# Fitting a nanobody to a YdhG-like protein

The surface this nanobody covers is a patchwork of strands and loops, with aromatic side chains set among polar ones. It belongs to a YdhG-like domain-containing protein from Parapedobacter.

Target sequence: MESAKKTSFNNVDEYLASVADAKQRSILERVRTTIKRTVPDAEETISYQMPAYRYHGILLYFAAWKNHWGLYPASNSIKETFRDELAHYKQTKGAIQFPWDDPFPDALLIKLIKKRVEENRTATQVNGAANFKTKK

Starting nanobody: QLQLVESGGGLVQAGGSLRLSCTASGSTGNMGWFRQGPGKEREFVAVILGSFGFTYYVDSVKGRFTISRDNAKNTLYLQMNSLKSEDTAVYYCAAESRRTVTPRYWGKGTRVTVSS

Modelled complex:
């Protein structure tokens, strides 16, 4: 029997263990490893039953789907900055979809993670310096 | 300090529909719904991720429930269709502030009972 669609995970190890397909599980572990290497100080947790990372705010989520894995959030700034690199991938509101059968997007994933770090750092600096004058 | 107030729970026949609302006292980041059935632990139902608008659902409700929010009213909704007896639970609204170091805030819950 497939797992009973477990929907309660305490940590990312449990989430990954719930992914029955070994290739998909390996791909997600590579996503996990790439995030942790790119942002070693990020806090890894489960939020809304998805792997979640915090670094000066919500950094990223990822999740497995039938035909792809997803990366969240995908801001308008990300979609503009990486328009050409993302043209191959399906993009929905706030999400980028990576088919399981595509080559792993090593360089692009690192760039996306770093862009999220920059967005979080910029928001922190603006909140500290410019919130007093946020009516711009 | 953020306060969340749920409404819209009640008794409904299997196959019926309900719409839950949750009004926040201030700006929020991610918002979601959780539920706790009799004798069970609280479980995730659905989330809508901040300004990005991405929605994600537990498999047991996918296709039947729709999460949405009205930012002008600081209000989160859960439209529940094709209700089943296993949907019987207290439904809780949850929210995170836009700052990620703040804890997740919870409402007091609204009871949904689905009769067969």
């Amino acid at each position: 029997m497939e797992s009973a669609k477990k929907t309660s995970f305490n940590n990312v190890d449990e989430y990954l263990a719930s992914v029955a397909d070994a290739k998909q599980r390996s791909i997600l572990e590579r996503v996990r490893t790439t995030i942790k290497r790119t942002v070693p100080d990020a806090e890894e947790t489960i939020s809304y039953q998805m792997p979640a990372y915090r670094y000066h705010g919500i950094l990223l989520y990822f999740a497995a789907w039938k035909n792809h894995w997803g990366l969240y959030p995908a801001s308008n700034s990300i979609k503009e900055t990486f328009r050409d690199e993302l043209a191959h991938y399906k993009q929905t509101k706030g999400a980028i979809q990576f088919p399981w059968d595509d080559p792993f997007p090593d360089a692009l994933l690192i760039k996306l993670i770093k862009k999220r770090v920059e967005e979080n750092r910029t928001a922190t600096q603006v909140n500290g310096a410019a919130n007093f004058k946020t009516k711009k | 300090q953020l306060q969340l107030v749920e409404s819209g729970g009640g008794l409904v026949q299997a196959g019926g529909s309900l719409r839950l609302s949750c009004t926040a006292s201030g700006s929020t980041g991610n918002m979601g719904w959780f539920r706790q059935g009799p004798g069970k632990e609280r479980e995730f139902v659905a989330v809508i991720l901040g300004s990005f608008g991405f929605t994600y659902y537990v498999d047991s409700v996918k296709g039947r429930f729709t999460i949405s929010r009205d930012n002008a009213k600081n209000t989160l909704y859960l439209q529940m269709n094709s209700l089943k007896s296993e949907d019987t639970a207290v439904y809780y609204c949850a929210a995170e502030s836009r700052r990620t170091v703040t804890p997740r805030y919870w409402g007091k819950g609204t009871r949904v009972t689905v009769s067969s």

All structures here are modelled, and every verdict on binding is a prediction drawn from them, not a measurement. Each design modifies the reference, meaning the best design so far. Numbering runs sequentially along each chain, without an antibody scheme, and residues belong to the nanobody unless marked as the target's.

## The binding loops and the framework beside them

What happens with G53→W and T100→Y? G53 grazes target K93, while T100 skims target R54, G57 and I58. Computed binding goes down, and no reliable pose emerges. Two large rings may be hard to accommodate, though either could be responsible.

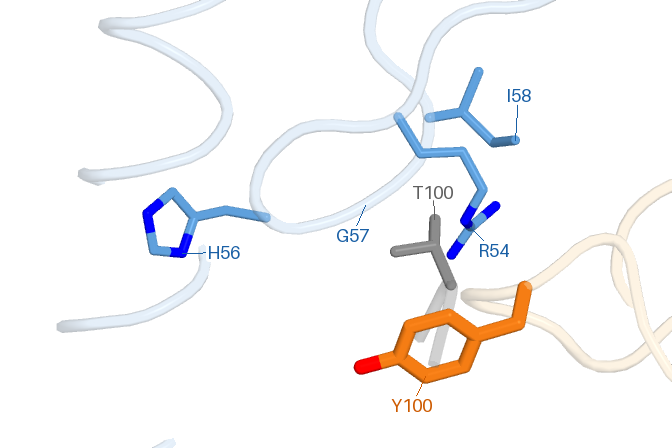
T100→Y near target R54, G57 and I58, with the old side chain gray, the new one orange and target residues blue. Here and below, any dashes link polar atoms that lie close in one sampled model; the description keeps to bonds found in a majority of the models.

How do V47→I and E96→W fare? Both original residues rest against target Y48. The modelled interaction gets much weaker, leaving the nanobody's placement uncertain. Both changes add bulk around the same tyrosine, so crowding is plausible.

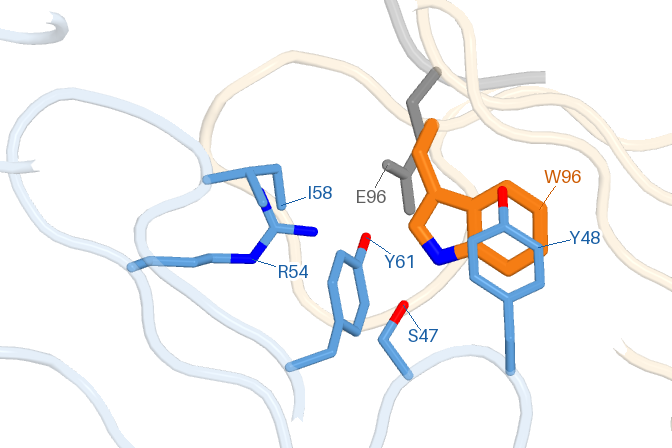
E96→W laid onto the earlier pose, near target S47, Y48 and Y61.

What about F54→R with E96→T? F54 lies against target Y72, G94 and A95, and E96 against target Y48. Predicted affinity decreases, with no dependable structure to inspect. Charged arginine may be a poor substitute for a nonpolar ring, but its effect cannot be separated from threonine's.

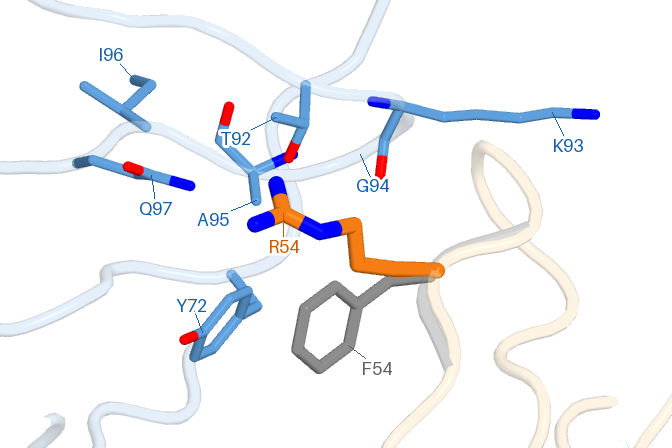
F54→R laid onto the earlier pose, near target Y72, G94 and A95.

What comes of combining F52→G, T100→S and V101→F? F52 sits on target P73 and S75, T100 brushes target R54, G57 and I58, and V101 has no consistent partner. Computed binding rises sharply, making this the reference.

G52 forms a backbone hydrogen bond with target G94, and S51 now meets target P73. F101 spreads over target T45, S47, A52, Y53, R54, I58 and Y61, while S100 stays in light contact. Flexible glycine may let its loop settle closer, but no single change can claim the gain.

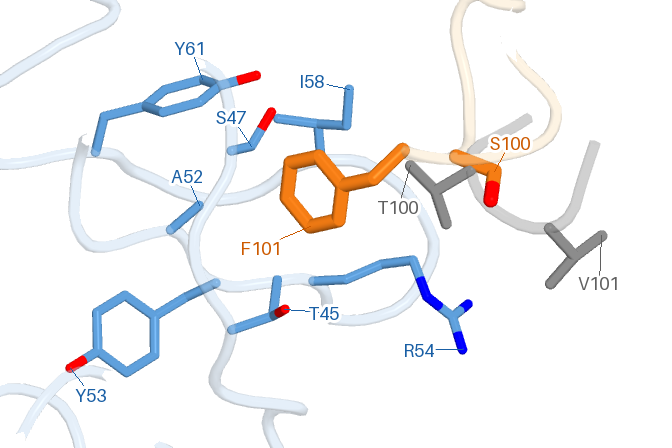
V101→F and T100→S near target R54, I58 and Y61, with the old binder laid onto the new pose.

Where do S51→Q, F54→M and R104→Y lead? S51 touches target P73, F54 covers target Y72, G94 and A95, and R104 leans on target Y48. The predicted effect is strongly negative, and the pose is unresolved. Losing the flat ring at 54 is one possible cause.

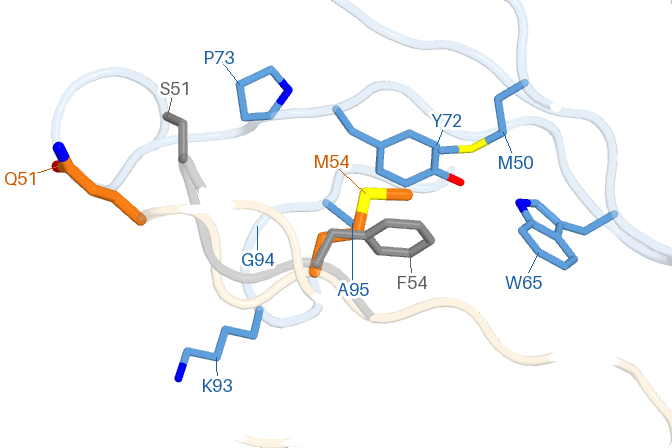
F54→M and S51→Q laid onto the earlier pose, near target Y72, P73 and G94.

## Around target Y48 and Y61

What do E96→D and F101→G do? E96 presses against target Y48 and hydrogen-bonds to it, while F101 covers the broad patch that includes target S47 and Y61. Predicted affinity increases, and both changes carry forward.

The pose shifts. D96 keeps the hydrogen bond, the backbone of G101 bonds to target S47 and Y61, and F54 gains target M50 and W65. Smaller residues may allow a closer backbone approach that outweighs the lost ring contacts.

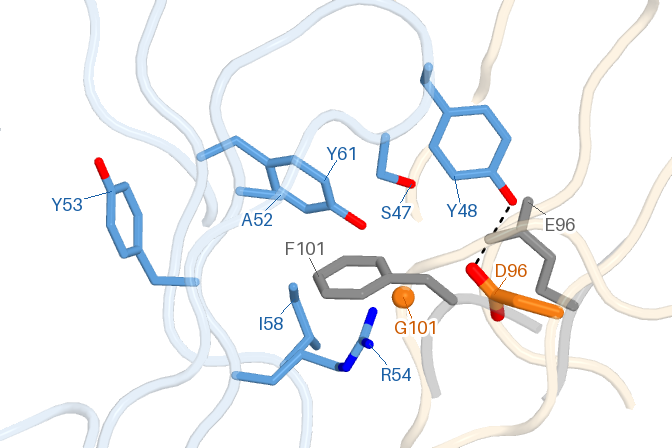
F101→G and E96→D beside target S47, Y48 and Y61.

How does the interface take N30→F? The asparagine touches target Y48 and hydrogen-bonds to target Y61. Computed binding drops steeply. F30 reaches both tyrosines but cannot form that bond, and S51, F54 and Y56 each lose a contact. A compact polar side chain seems to help seat the nanobody.

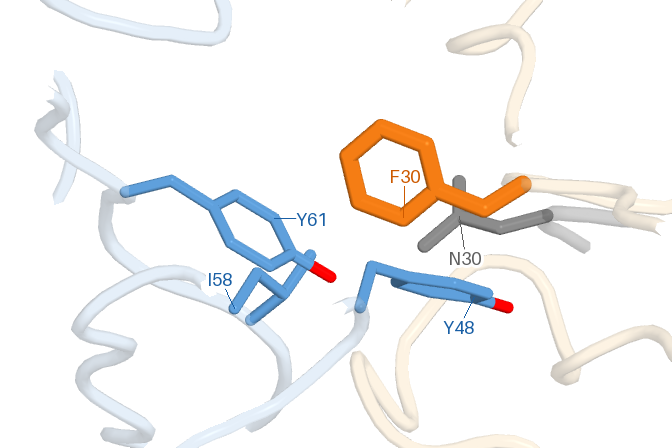
N30→F beside target Y48, I58 and Y61.

And P103→Y, which replaces a proline nestled against target Y48? It is predicted to be very harmful, and no trustworthy pose results. Proline restricts the backbone, so tyrosine could loosen the loop as well as crowd the site.

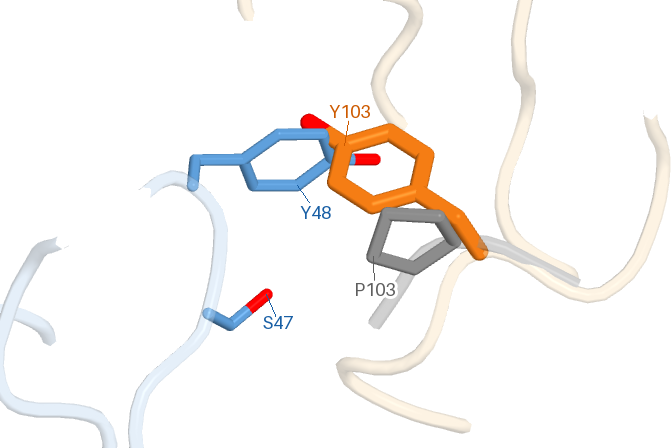
P103→Y laid onto the earlier pose, beside target S47 and Y48.

What follows from V47→I and S100→T, each adding one carbon? V47 contacts target Y48, and the backbone of S100 hydrogen-bonds to target R54. The modelled interaction weakens greatly. I47 still meets target Y48, but T100 only grazes target R54 and I58, and R99 loses its bond to the backbone of target H56. Either addition might disturb a close fit.

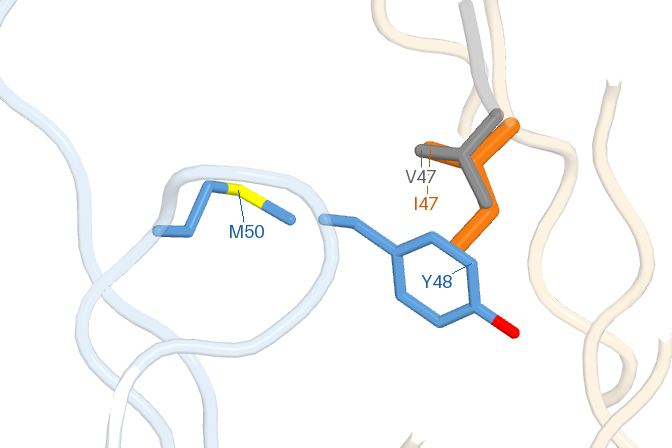
V47→I beside target Y48 and M50.

How about G52→D, D96→E and P103→L together? In the reference, G52 lightly touches target K93 and G94, D96 hydrogen-bonds to target Y48, and P103 rests on that tyrosine. Predicted affinity falls a long way, with no clear binding arrangement. Replacing both a glycine and a proline may upset the loop shapes.

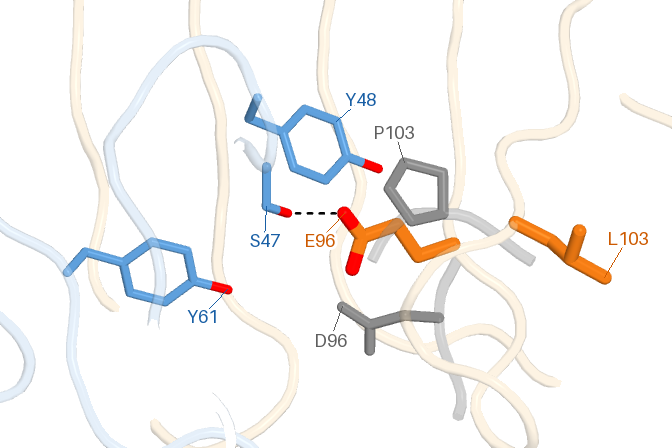
D96→E and P103→L near target S47, Y48 and Y61.

## The nonpolar contacts and the rim

What is the effect of S27→Y, G52→P and Y56→Q? S27 has no regular partner, G52 skims target K93 and G94, and Y56 lies across target M50, A63 and W65. Computed binding goes far down, and the pose is uncertain. Proline might strain the loop, or glutamine might cover the nonpolar patch poorly.

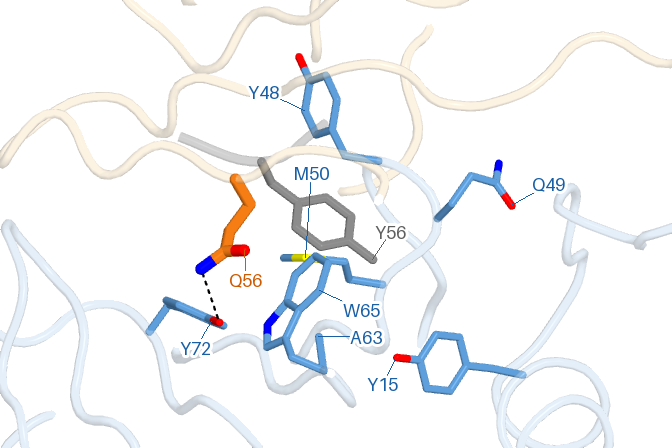
Y56→Q near target M50, A63 and W65.

What does V47→I do alone, where valine meets target Y48? The predicted effect is large and negative. Isoleucine keeps that contact, but L49 loses target Y61, S51 loses target P73, and Y56 loses target A63. One extra carbon apparently nudges the nanobody out of position, which could also help explain both earlier designs containing it.

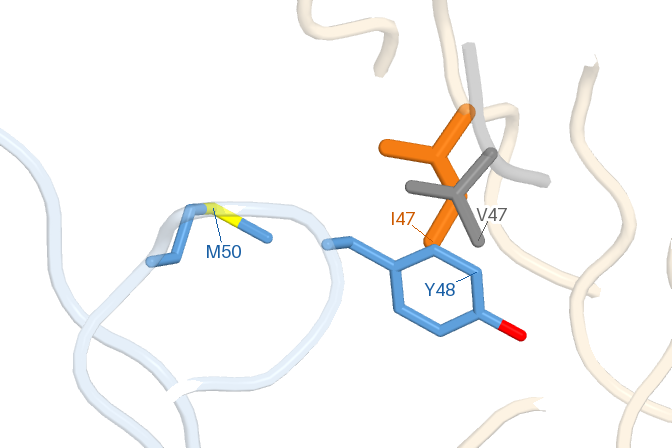
V47→I on its own, next to target Y48 and M50.

What if F54→S accompanies T102→N? F54 contacts target M50, W65, Y72, G94 and A95, while T102 hydrogen-bonds to target R54. The modelled interaction becomes far weaker and yields no reliable pose. Serine probably leaves the ring's space unfilled, although the change at 102 may contribute.

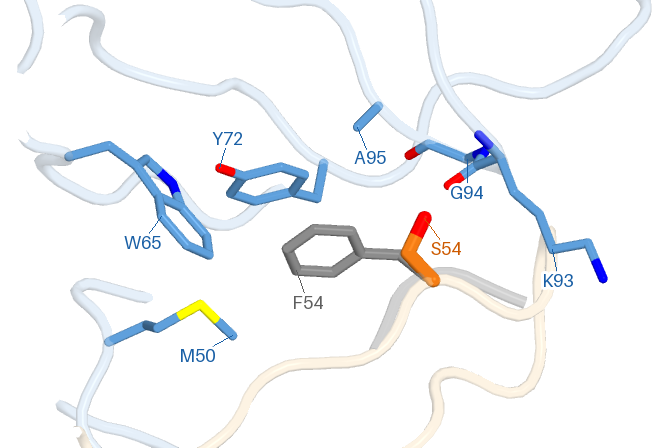
F54→S laid onto the earlier pose, near target M50, W65 and Y72.

How does G29→Y play out, at a glycine with no lasting target contact? It is predicted to be helpful and joins the reference. Y29 just brushes target I58 and P73. R98 takes over from R99 in a backbone hydrogen bond with target I58, T102 gains a bond to target S47, and R99 loses one to target T124. The ring's light contacts hardly explain the gain, which may be indirect.

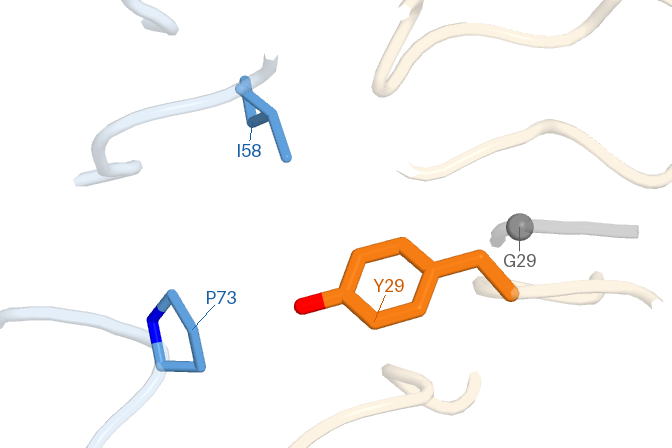
G29→Y near target I58 and P73.

What does D96→E do by itself, lengthening the side chain that hydrogen-bonds to target Y48? Predicted affinity decreases, so D96 stays. E96 keeps the bond and adds packing, and R104 gains contacts with target S47 and Y48. However, the backbone bonds from R98 to target I58 and from G101 to target S47 disappear, and Y56 leaves target A63. The longer acid may hold the loop in a less favorable position.

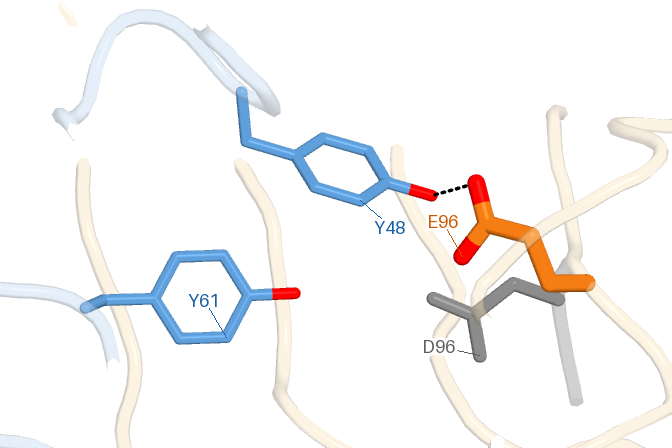
D96→E beside target Y48 and Y61.

## The interface as a whole

The best design carries G29→Y, F52→G, E96→D, T100→S and V101→G. Its predicted binding is far stronger than the starting nanobody's, and its interface is modelled with confidence.

Final nanobody: QLQLVESGGGLVQAGGSLRLSCTASGSTYNMGWFRQGPGKEREFVAVILGSGGFTYYVDSVKGRFTISRDNAKNTLYLQMNSLKSEDTAVYYCAADSRRSGTPRYWGKGTRVTVSS

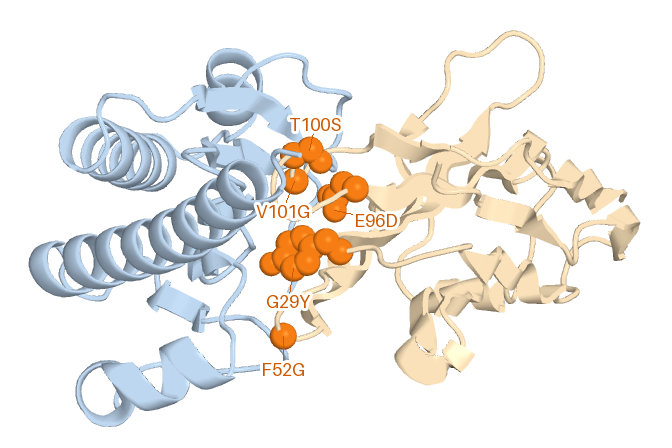
The final complex, with the target pale blue, the nanobody pale orange and side chains that differ from the start as orange spheres.

The predictions favor a snug enclosure of target Y48, built from aromatic F34 and F44, compact V47 and P103, and polar N30 and D96. Single changes support valine over isoleucine at 47, aspartate over glutamate at 96, proline over tyrosine at 103, and asparagine over phenylalanine at 30, where it also bonds to target Y61.

They also favor keeping aromatic F54 and Y56 on the patch around target W65, and small residues at 52, 100 and 101, whose backbones bond to the target. That evidence comes from combined changes, so it is less specific. Tyrosine is welcome at the rim at 29. What the predictions discourage is extra bulk around target Y48, removal of the rings at 54 and 56, and added side-chain contact at the expense of backbone hydrogen bonds.